# Substitutions in a nanobody directed at a c-type cytochrome

The target is a c-type cytochrome from Thiomicrorhabdus, possibly a single domain of the protein, and the binder is a nanobody (VHH).

Target sequence: MPKVVEEAKEAVEQEVAAQVEKASEQVKEVVNAPAPEPAAVSGDKVYATCVGCHGAQGEGGVGPKLAGQAVDAVVDKLQRYKAGEQIGPLTGMMAPMASGLSDADMQAVAEYVNQL

Starting nanobody: QVQLQESGGGLVQAGGSLRLSCAASGNTSSLNFEGWYRQAPGKEREFVAGIFRGRTFYADSVKGRFTISRDNAKNTVYLQMNSLKPEDTAVYYCAAVSFRRYASYWGQGTQVTVSS

Here is the predicted structure of the unmutated complex.
């Protein structure tokens, strides 16, 4: 019987370790709050490719107005475009534009247009 | 600098067809996007159809009825509008974008009126 108890104990410990791993992944998301900004990504430089459609001040034109939109809303849409989600009639135009953006690029450009 | 000139609008009975033309002149070699928008009285301007990187895009309301095409030799974009409905009544605008020039360009508009 000792071997069976030892195996049950190890299974419980493995499950606890898995739960700790899930929690630490969620903590990584929370730790972003105090993060010093990444040094290399400039939102205005990322935005340069967007100006022709969205305007120099995010005022819109061929594309919709972006000025003042919430950071998380802009990031969410860019991530959905990059993932190939069909959002609207212009998805096929925005998907290739979004596919070249890293998560850091998306955050930087979203913060930039939010301040417009 | 790019200039866009629309033509081909007019009055047509429901179920009829029209072809709009957009002739581009000037420094057209830098254009990345070309398309059509429309605005009915009291409504916001809306996307109709576009060409981007050799692919065509359509608003859901016009899919299957409208076709956008380009004649590279004439620097002209066409909008073939079939099975027209009174709801298609609007001023139709040609638009173009140059990413390199950070600019969008618009024609003056052509009236399409679809009578029931």
């Amino acid at each position: 019987m000792p071997k069976v108890v030892e195996e049950a104990k190890e299974a419980v410990e493995q499950e606890v370790a898995a739960q700790v791993e899930k929690a630490s992944e969620q903590v990584k998301e929370v730790v972003n709050a105090p993060a010093p900004e990444p040094a290399a990504v400039s939102g205005d430089k990322v935005y340069a490719t967007c100006v022709g459609c969205h305007g120099a001040q995010g005022e819109g034109g061929v594309g919709p107005k972006l000025a003042g939109q919430a950071v998380d809303a802009v990031v969410d849409k860019l991530q959905r475009y990059k993932a190939g989600e069909q959002i609207g009639p212009l998805t096929g135009m925005m998907a290739p534009m979004a596919s070249g953006l890293s998560d850091a690029d998306m955050q930087a450009v979203a913060e930039y247009v939010n301040q417009l | 600098q790019v200039q866009l000139q629309e033509s081909g609008g007019g009055l047509v009975q429901a179920g009829g067809s029209l072809r709009l033309s957009c002739a581009a002149s000037g420094n057209t070699s830098s254009l990345n996007f070309e398309g059509w928008y429309r605005q009915a009285p009291g409504k916001e301007r809306e996307f109709v159809a576009g060409i981007f990187r050799g692919r065509t895009f359509y608003a859901d309301s016009v899919k299957g009825r409208f076709t956008i095409s380009r004649d590279n030799a004439k620097n002209t974009v066409y909008l073939q509008m079939n099975s027209l409905k009174p709801e298609d009544t609007a001023v139709y605008y040609c638009a173009a974008v140059s990413f390199r020039r950070y600019a969008s360009y618009w024609g003056q508009g052509t009236q399409v009126t679809v009578s029931s």

Residues are numbered sequentially along each chain, without an antibody numbering scheme. Every structure and every effect on binding described here is computed rather than measured.

The starting nanobody sits across two stretches of the target. On one, V97 and Y102 of CDR3 and the framework residues Y37 and W106 meet the target between A48 and V62, with Y37 hydrogen bonding to the V62 backbone. On the other, framework F47, F52 and F57 of CDR2, and F99 of CDR3 lie against the target between P89 and M97. F33 of CDR1 bridges them, touching target V62 and M93.

Each variant is compared with the reference, the best design so far, which is initially this nanobody.

## 1. A59→I

The A59→I variant is predicted to be affinity-neutral. In CDR2, alanine only grazes target P89, while the larger isoleucine rests against it. That extra nonpolar contact appears to add little, and the reference stays.

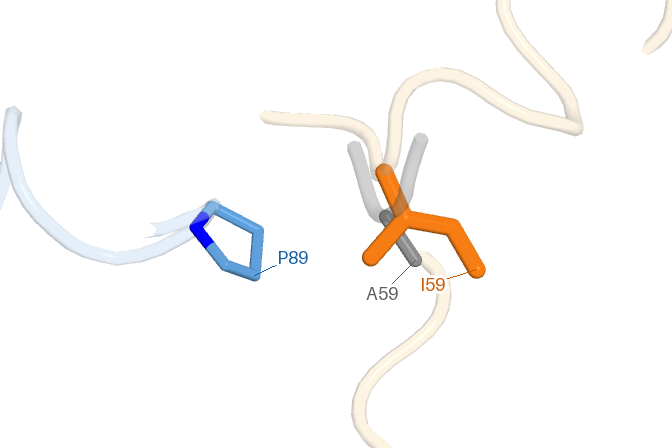
A59→I beside target P89, with the old side chain in gray, the new one in orange and target residues in blue. Each close-up shows one of several predicted models, with close polar atoms joined by dashes; the text goes by what most predictions agree on, which may be fewer bonds.

## 2. R53→H

If you make R53→H, predicted binding stays put. This CDR2 arginine only brushes target P96, and histidine finds no lasting contact. Neither seems to contribute much, so the reference is unchanged.

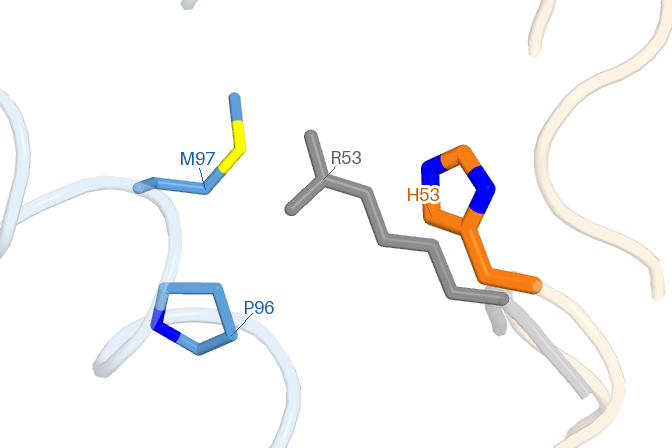
R53→H with target P96 and M97.

## 3. F57→S

Modelled binding remains comparable after F57→S. The CDR2 ring lies on target G92, whereas serine hydrogen bonds to the backbone of target P89. Elsewhere, binder F33, F52 and Y102 pick up target L90, G92 and T49, respectively. These gains may offset the lost ring, but serine is not adopted.

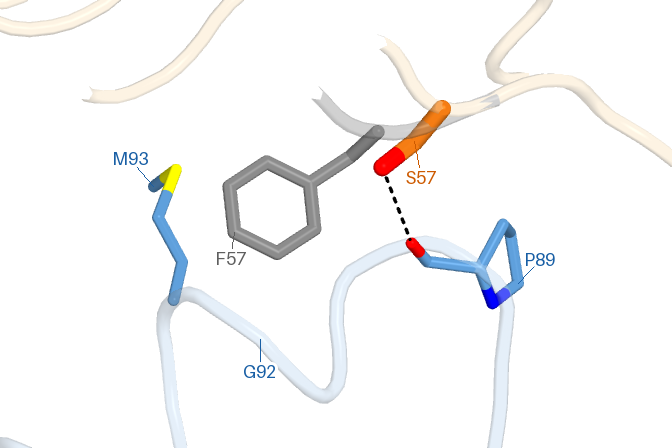
F57→S with target P89, G92 and M93.

## 4. F52→L

With F52→L, the nanobody is expected to bind far worse. Phenylalanine in CDR2 presses against target M93, and the leucine variant cannot be placed with confidence. Methionine pairs well with aromatic rings, so being hydrophobic is probably not enough here. F52 stays.

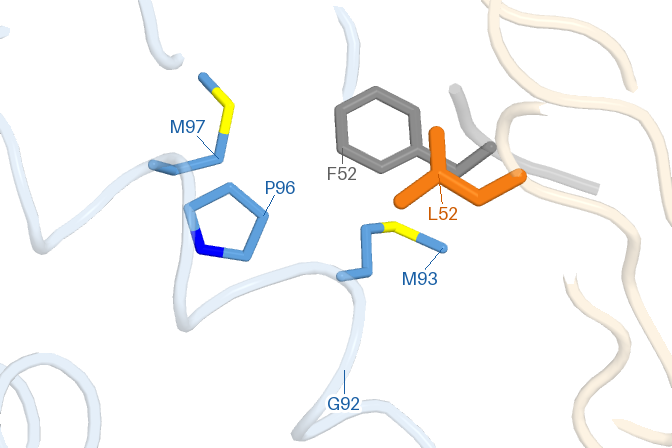
F52→L with target G92, M93, P96 and M97.

## 5. F99→S

The F99→S variant is classed as affinity-reducing in the prediction. This CDR3 ring covers target M97, and with serine there is no reliable pose. A small polar side chain presumably cannot replace that nonpolar surface, and F99 is retained.

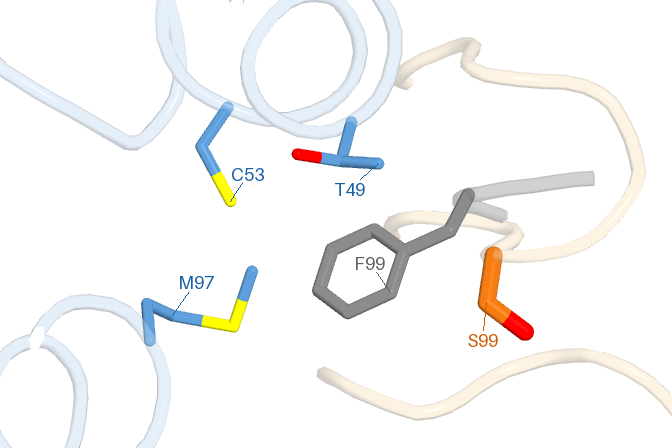
F99→S with target T49, C53 and M97.

## 6. F57→D

Make F57→D, and computed binding holds steady. In place of the ring's contact with target G92, aspartate touches P89 and hydrogen bonds to the L90 backbone, while binder F99 gains target M93. As with serine, new contacts seem to compensate without giving an advantage. The reference stands.

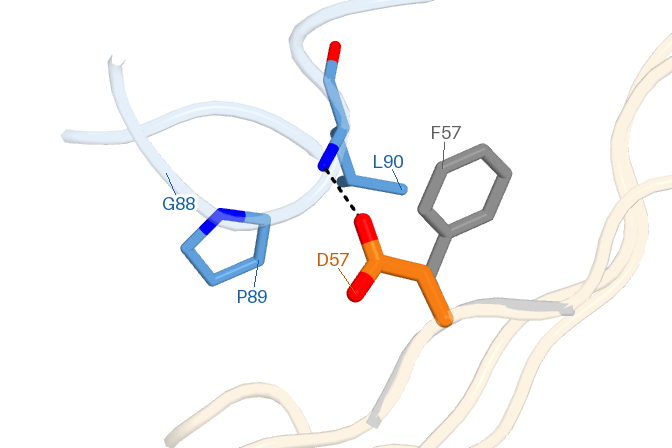
F57→D with target G88, P89 and L90, the old binder superimposed on the new pose.

## 7. Y58→D

Predicted binding is little changed after Y58→D. Both side chains at this CDR2 position make only glancing contact with target P89, which probably explains why swapping a ring for a charge is tolerated. The substitution is not kept.

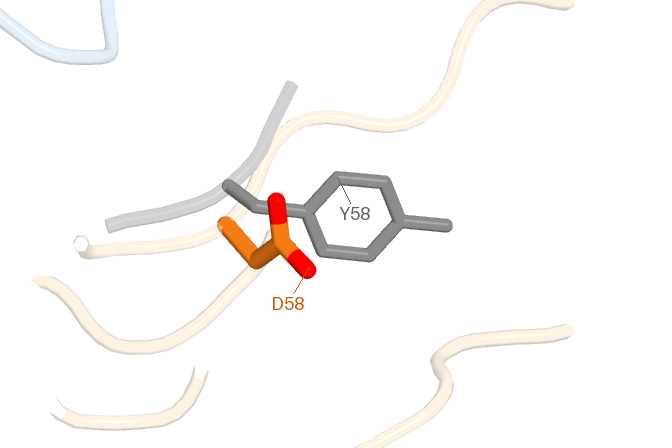
Y58→D, with no target residue near enough to be drawn.

## 8. V97→M

As for V97→M, the nanobody ends up binding far worse in the prediction. The CDR3 valine nestles against target G52, C53 and V62, and methionine leaves the pose uncertain. A longer side chain may not fit a space suited to compact valine, which stays.

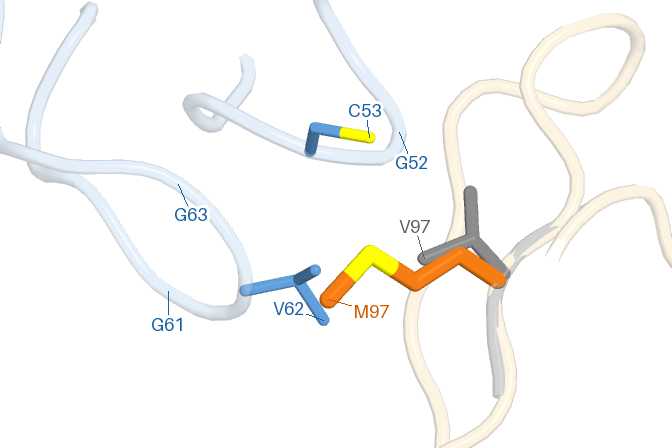
V97→M with target G52, C53, G61, V62 and G63, the variant superimposed on the earlier design's pose.

## 9. F57→M

The F57→M variant is predicted to be affinity-enhancing. Methionine keeps the ring's contact with target G92 and also reaches L90 and M93. Binder R55, nearby in CDR2, now lies against target G92 and hydrogen bonds to its backbone. A flexible nonpolar chain plausibly follows this surface better than a rigid ring or the short polar serine and aspartate. This variant becomes the reference.

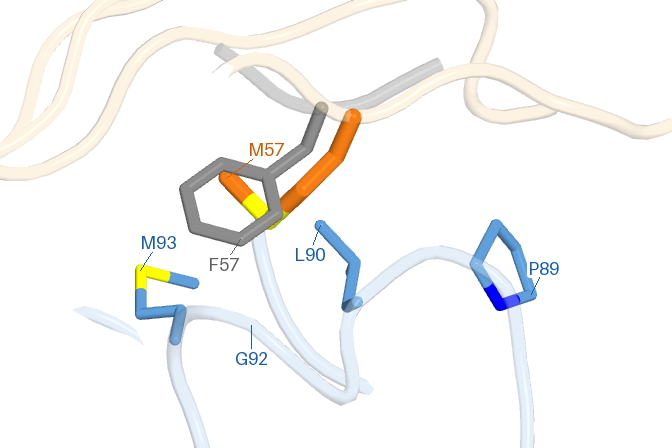
F57→M with target P89, L90, G92 and M93.

## 10. Y102→Q

If you make Y102→Q, predicted binding goes up. The CDR3 tyrosine lies against A48 and V51 on a target helix, while glutamine keeps only V51. The contacts do not explain the gain. Q102 joins M57 in the reference.

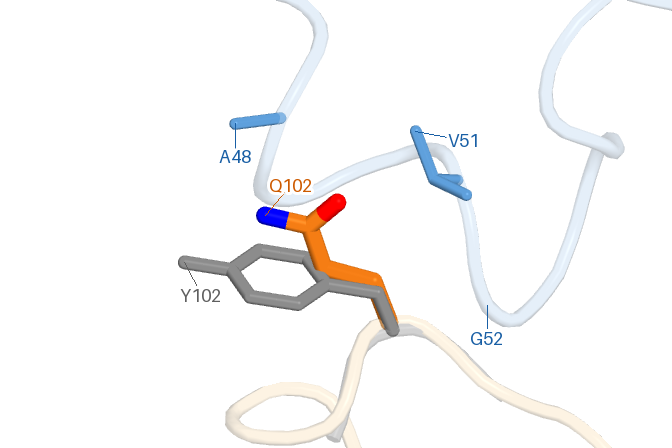
Y102→Q with target A48, V51 and G52.

## 11. F33→V

Modelled binding deteriorates sharply after F33→V. In the current reference, this CDR1 ring spans target V62, L90 and M93, but valine reaches only M93. The smaller side chain apparently cannot tie the two stretches of the site together, so F33 is retained.

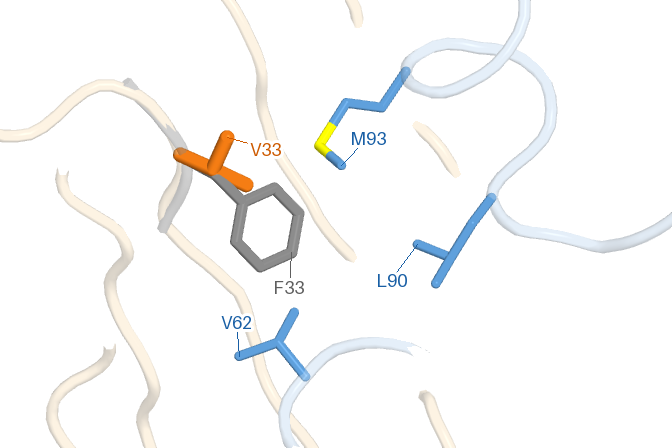
F33→V with target V62, L90 and M93.

## 12. A59→F

With A59→F, the nanobody is expected to bind about as well as before. Like alanine, the ring only skims target P89, although binder Q102 gains contact with target A48. Together with the isoleucine variant, this suggests that bulk at position 59 offers little. Alanine stays.

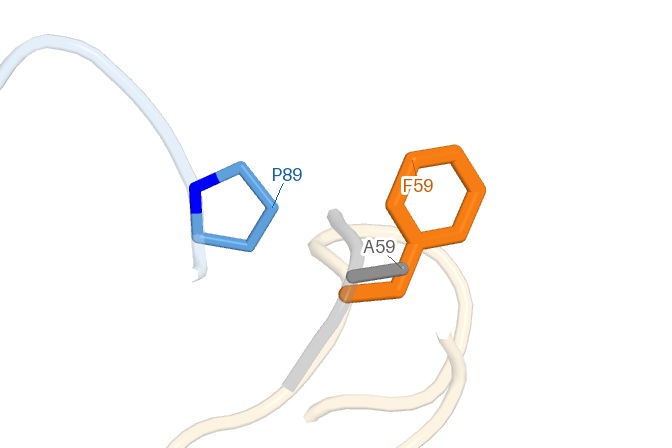
A59→F beside target P89.

## 13. S104→R

The S104→R variant comes out as affinity-neutral in the prediction. Serine in CDR3 scarcely reaches target G52 and V62. Arginine lies against both, forms a salt bridge with target E59 and hydrogen bonds to the G60 backbone. The cost of desolvating and ordering a long charged chain may cancel these gains, and the reference is unchanged.

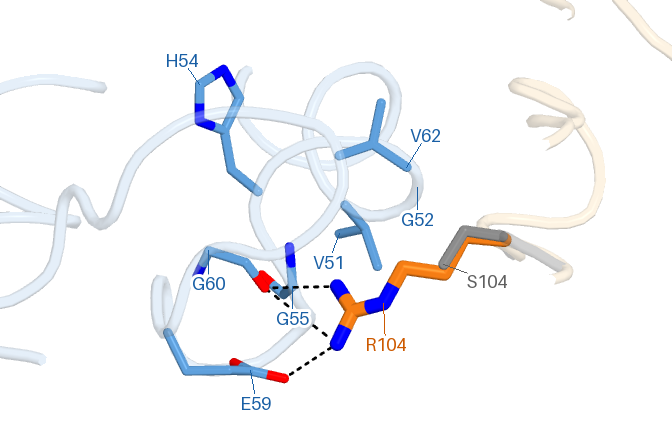
S104→R with target V51, G52, H54, G55, E59, G60 and V62.

## 14. R55→Q

Make R55→Q, and computed binding stays level. The CDR2 arginine rests on target G92 and hydrogen bonds to its backbone, while glutamine hardly touches it. That bond therefore seems dispensable, and unlikely to be the main reason M57 helps. R55 remains in the reference.

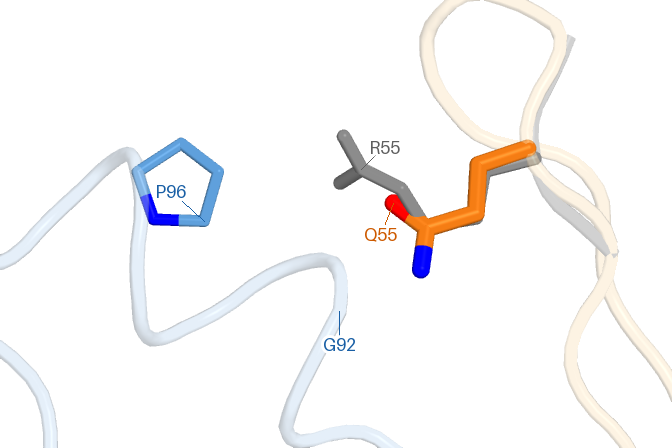
R55→Q with target G92 and P96.

## 15. V97→G

Predicted binding falls steeply after V97→G. Glycine removes the side chain that meets target G52, C53 and V62, and no dependable pose emerges. It may leave a cavity or loosen CDR3. Since methionine also fares badly, the position appears to need a close fit in size and shape, and valine is kept.

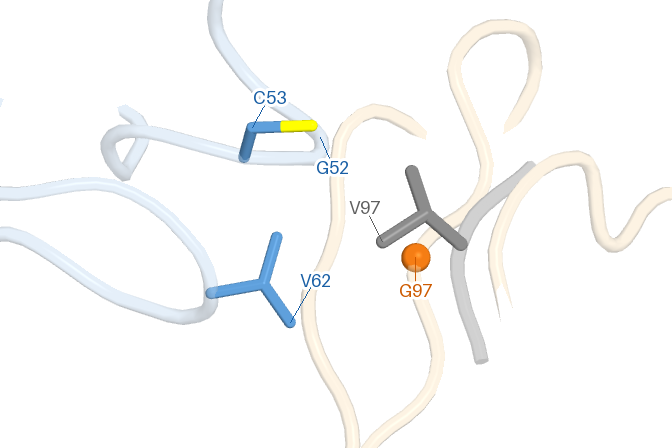
V97→G with target G52, C53 and V62.

## 16. S104→Q

As for S104→Q, the nanobody ends up binding better in the prediction. Where serine only grazes the target, glutamine hydrogen bonds to the backbone of G52, C53 and V62 and lies against G61 and V62. Binder Q102 also gains a hydrogen bond to the backbone of target A48. A neutral amide can both donate and accept hydrogen bonds, which may suit this glycine-rich stretch better than short serine or charged arginine. This variant becomes the reference.

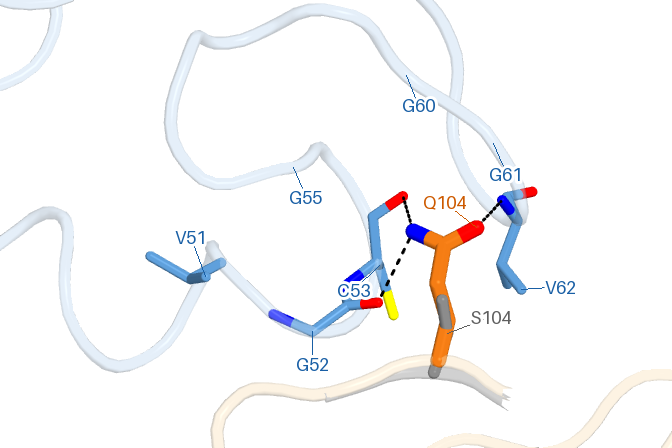
S104→Q with target V51, G52, C53, G55, G60, G61 and V62.

## The resulting design

The best design overall carries F57→M + Y102→Q + S104→Q. It is predicted to bind far better than the starting nanobody, with a confidently modelled interface.

Final nanobody: QVQLQESGGGLVQAGGSLRLSCAASGNTSSLNFEGWYRQAPGKEREFVAGIFRGRTMYADSVKGRFTISRDNAKNTVYLQMNSLKPEDTAVYYCAAVSFRRQAQYWGQGTQVTVSS

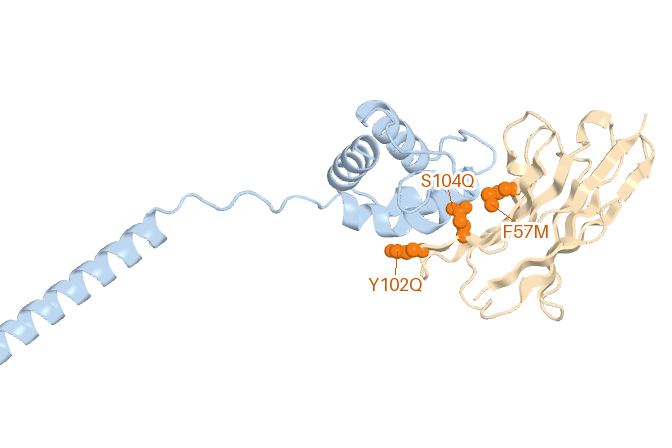
The whole final complex, with the target in pale blue, the binder in pale orange and the side chains that differ from the start as orange spheres.

## What this target wants from a binder

The predictions favor a nonpolar core with aromatic rings at binder positions 33, 52 and 99. F33 spans target V62, L90 and M93, F52 covers M93 and P96, and F99 covers M97. Beside them, position 97 is best served by compact valine against target G52, C53 and V62. Framework Y37, F47 and W106 also sit in the interface, but their importance is untested.

Around that core, the predictions favor flexible methionine at binder position 57, against target L90, G92 and M93, and glutamine at 102 and 104, where neutral amides can bond to the target's backbone.

They argue against shrinking the core rings or replacing V97 with something longer or smaller. The substitutions tried at binder positions 53, 55, 58 and 59 make little predicted difference, and arginine at 104 suggests that adding contacts, even a salt bridge, need not improve a design.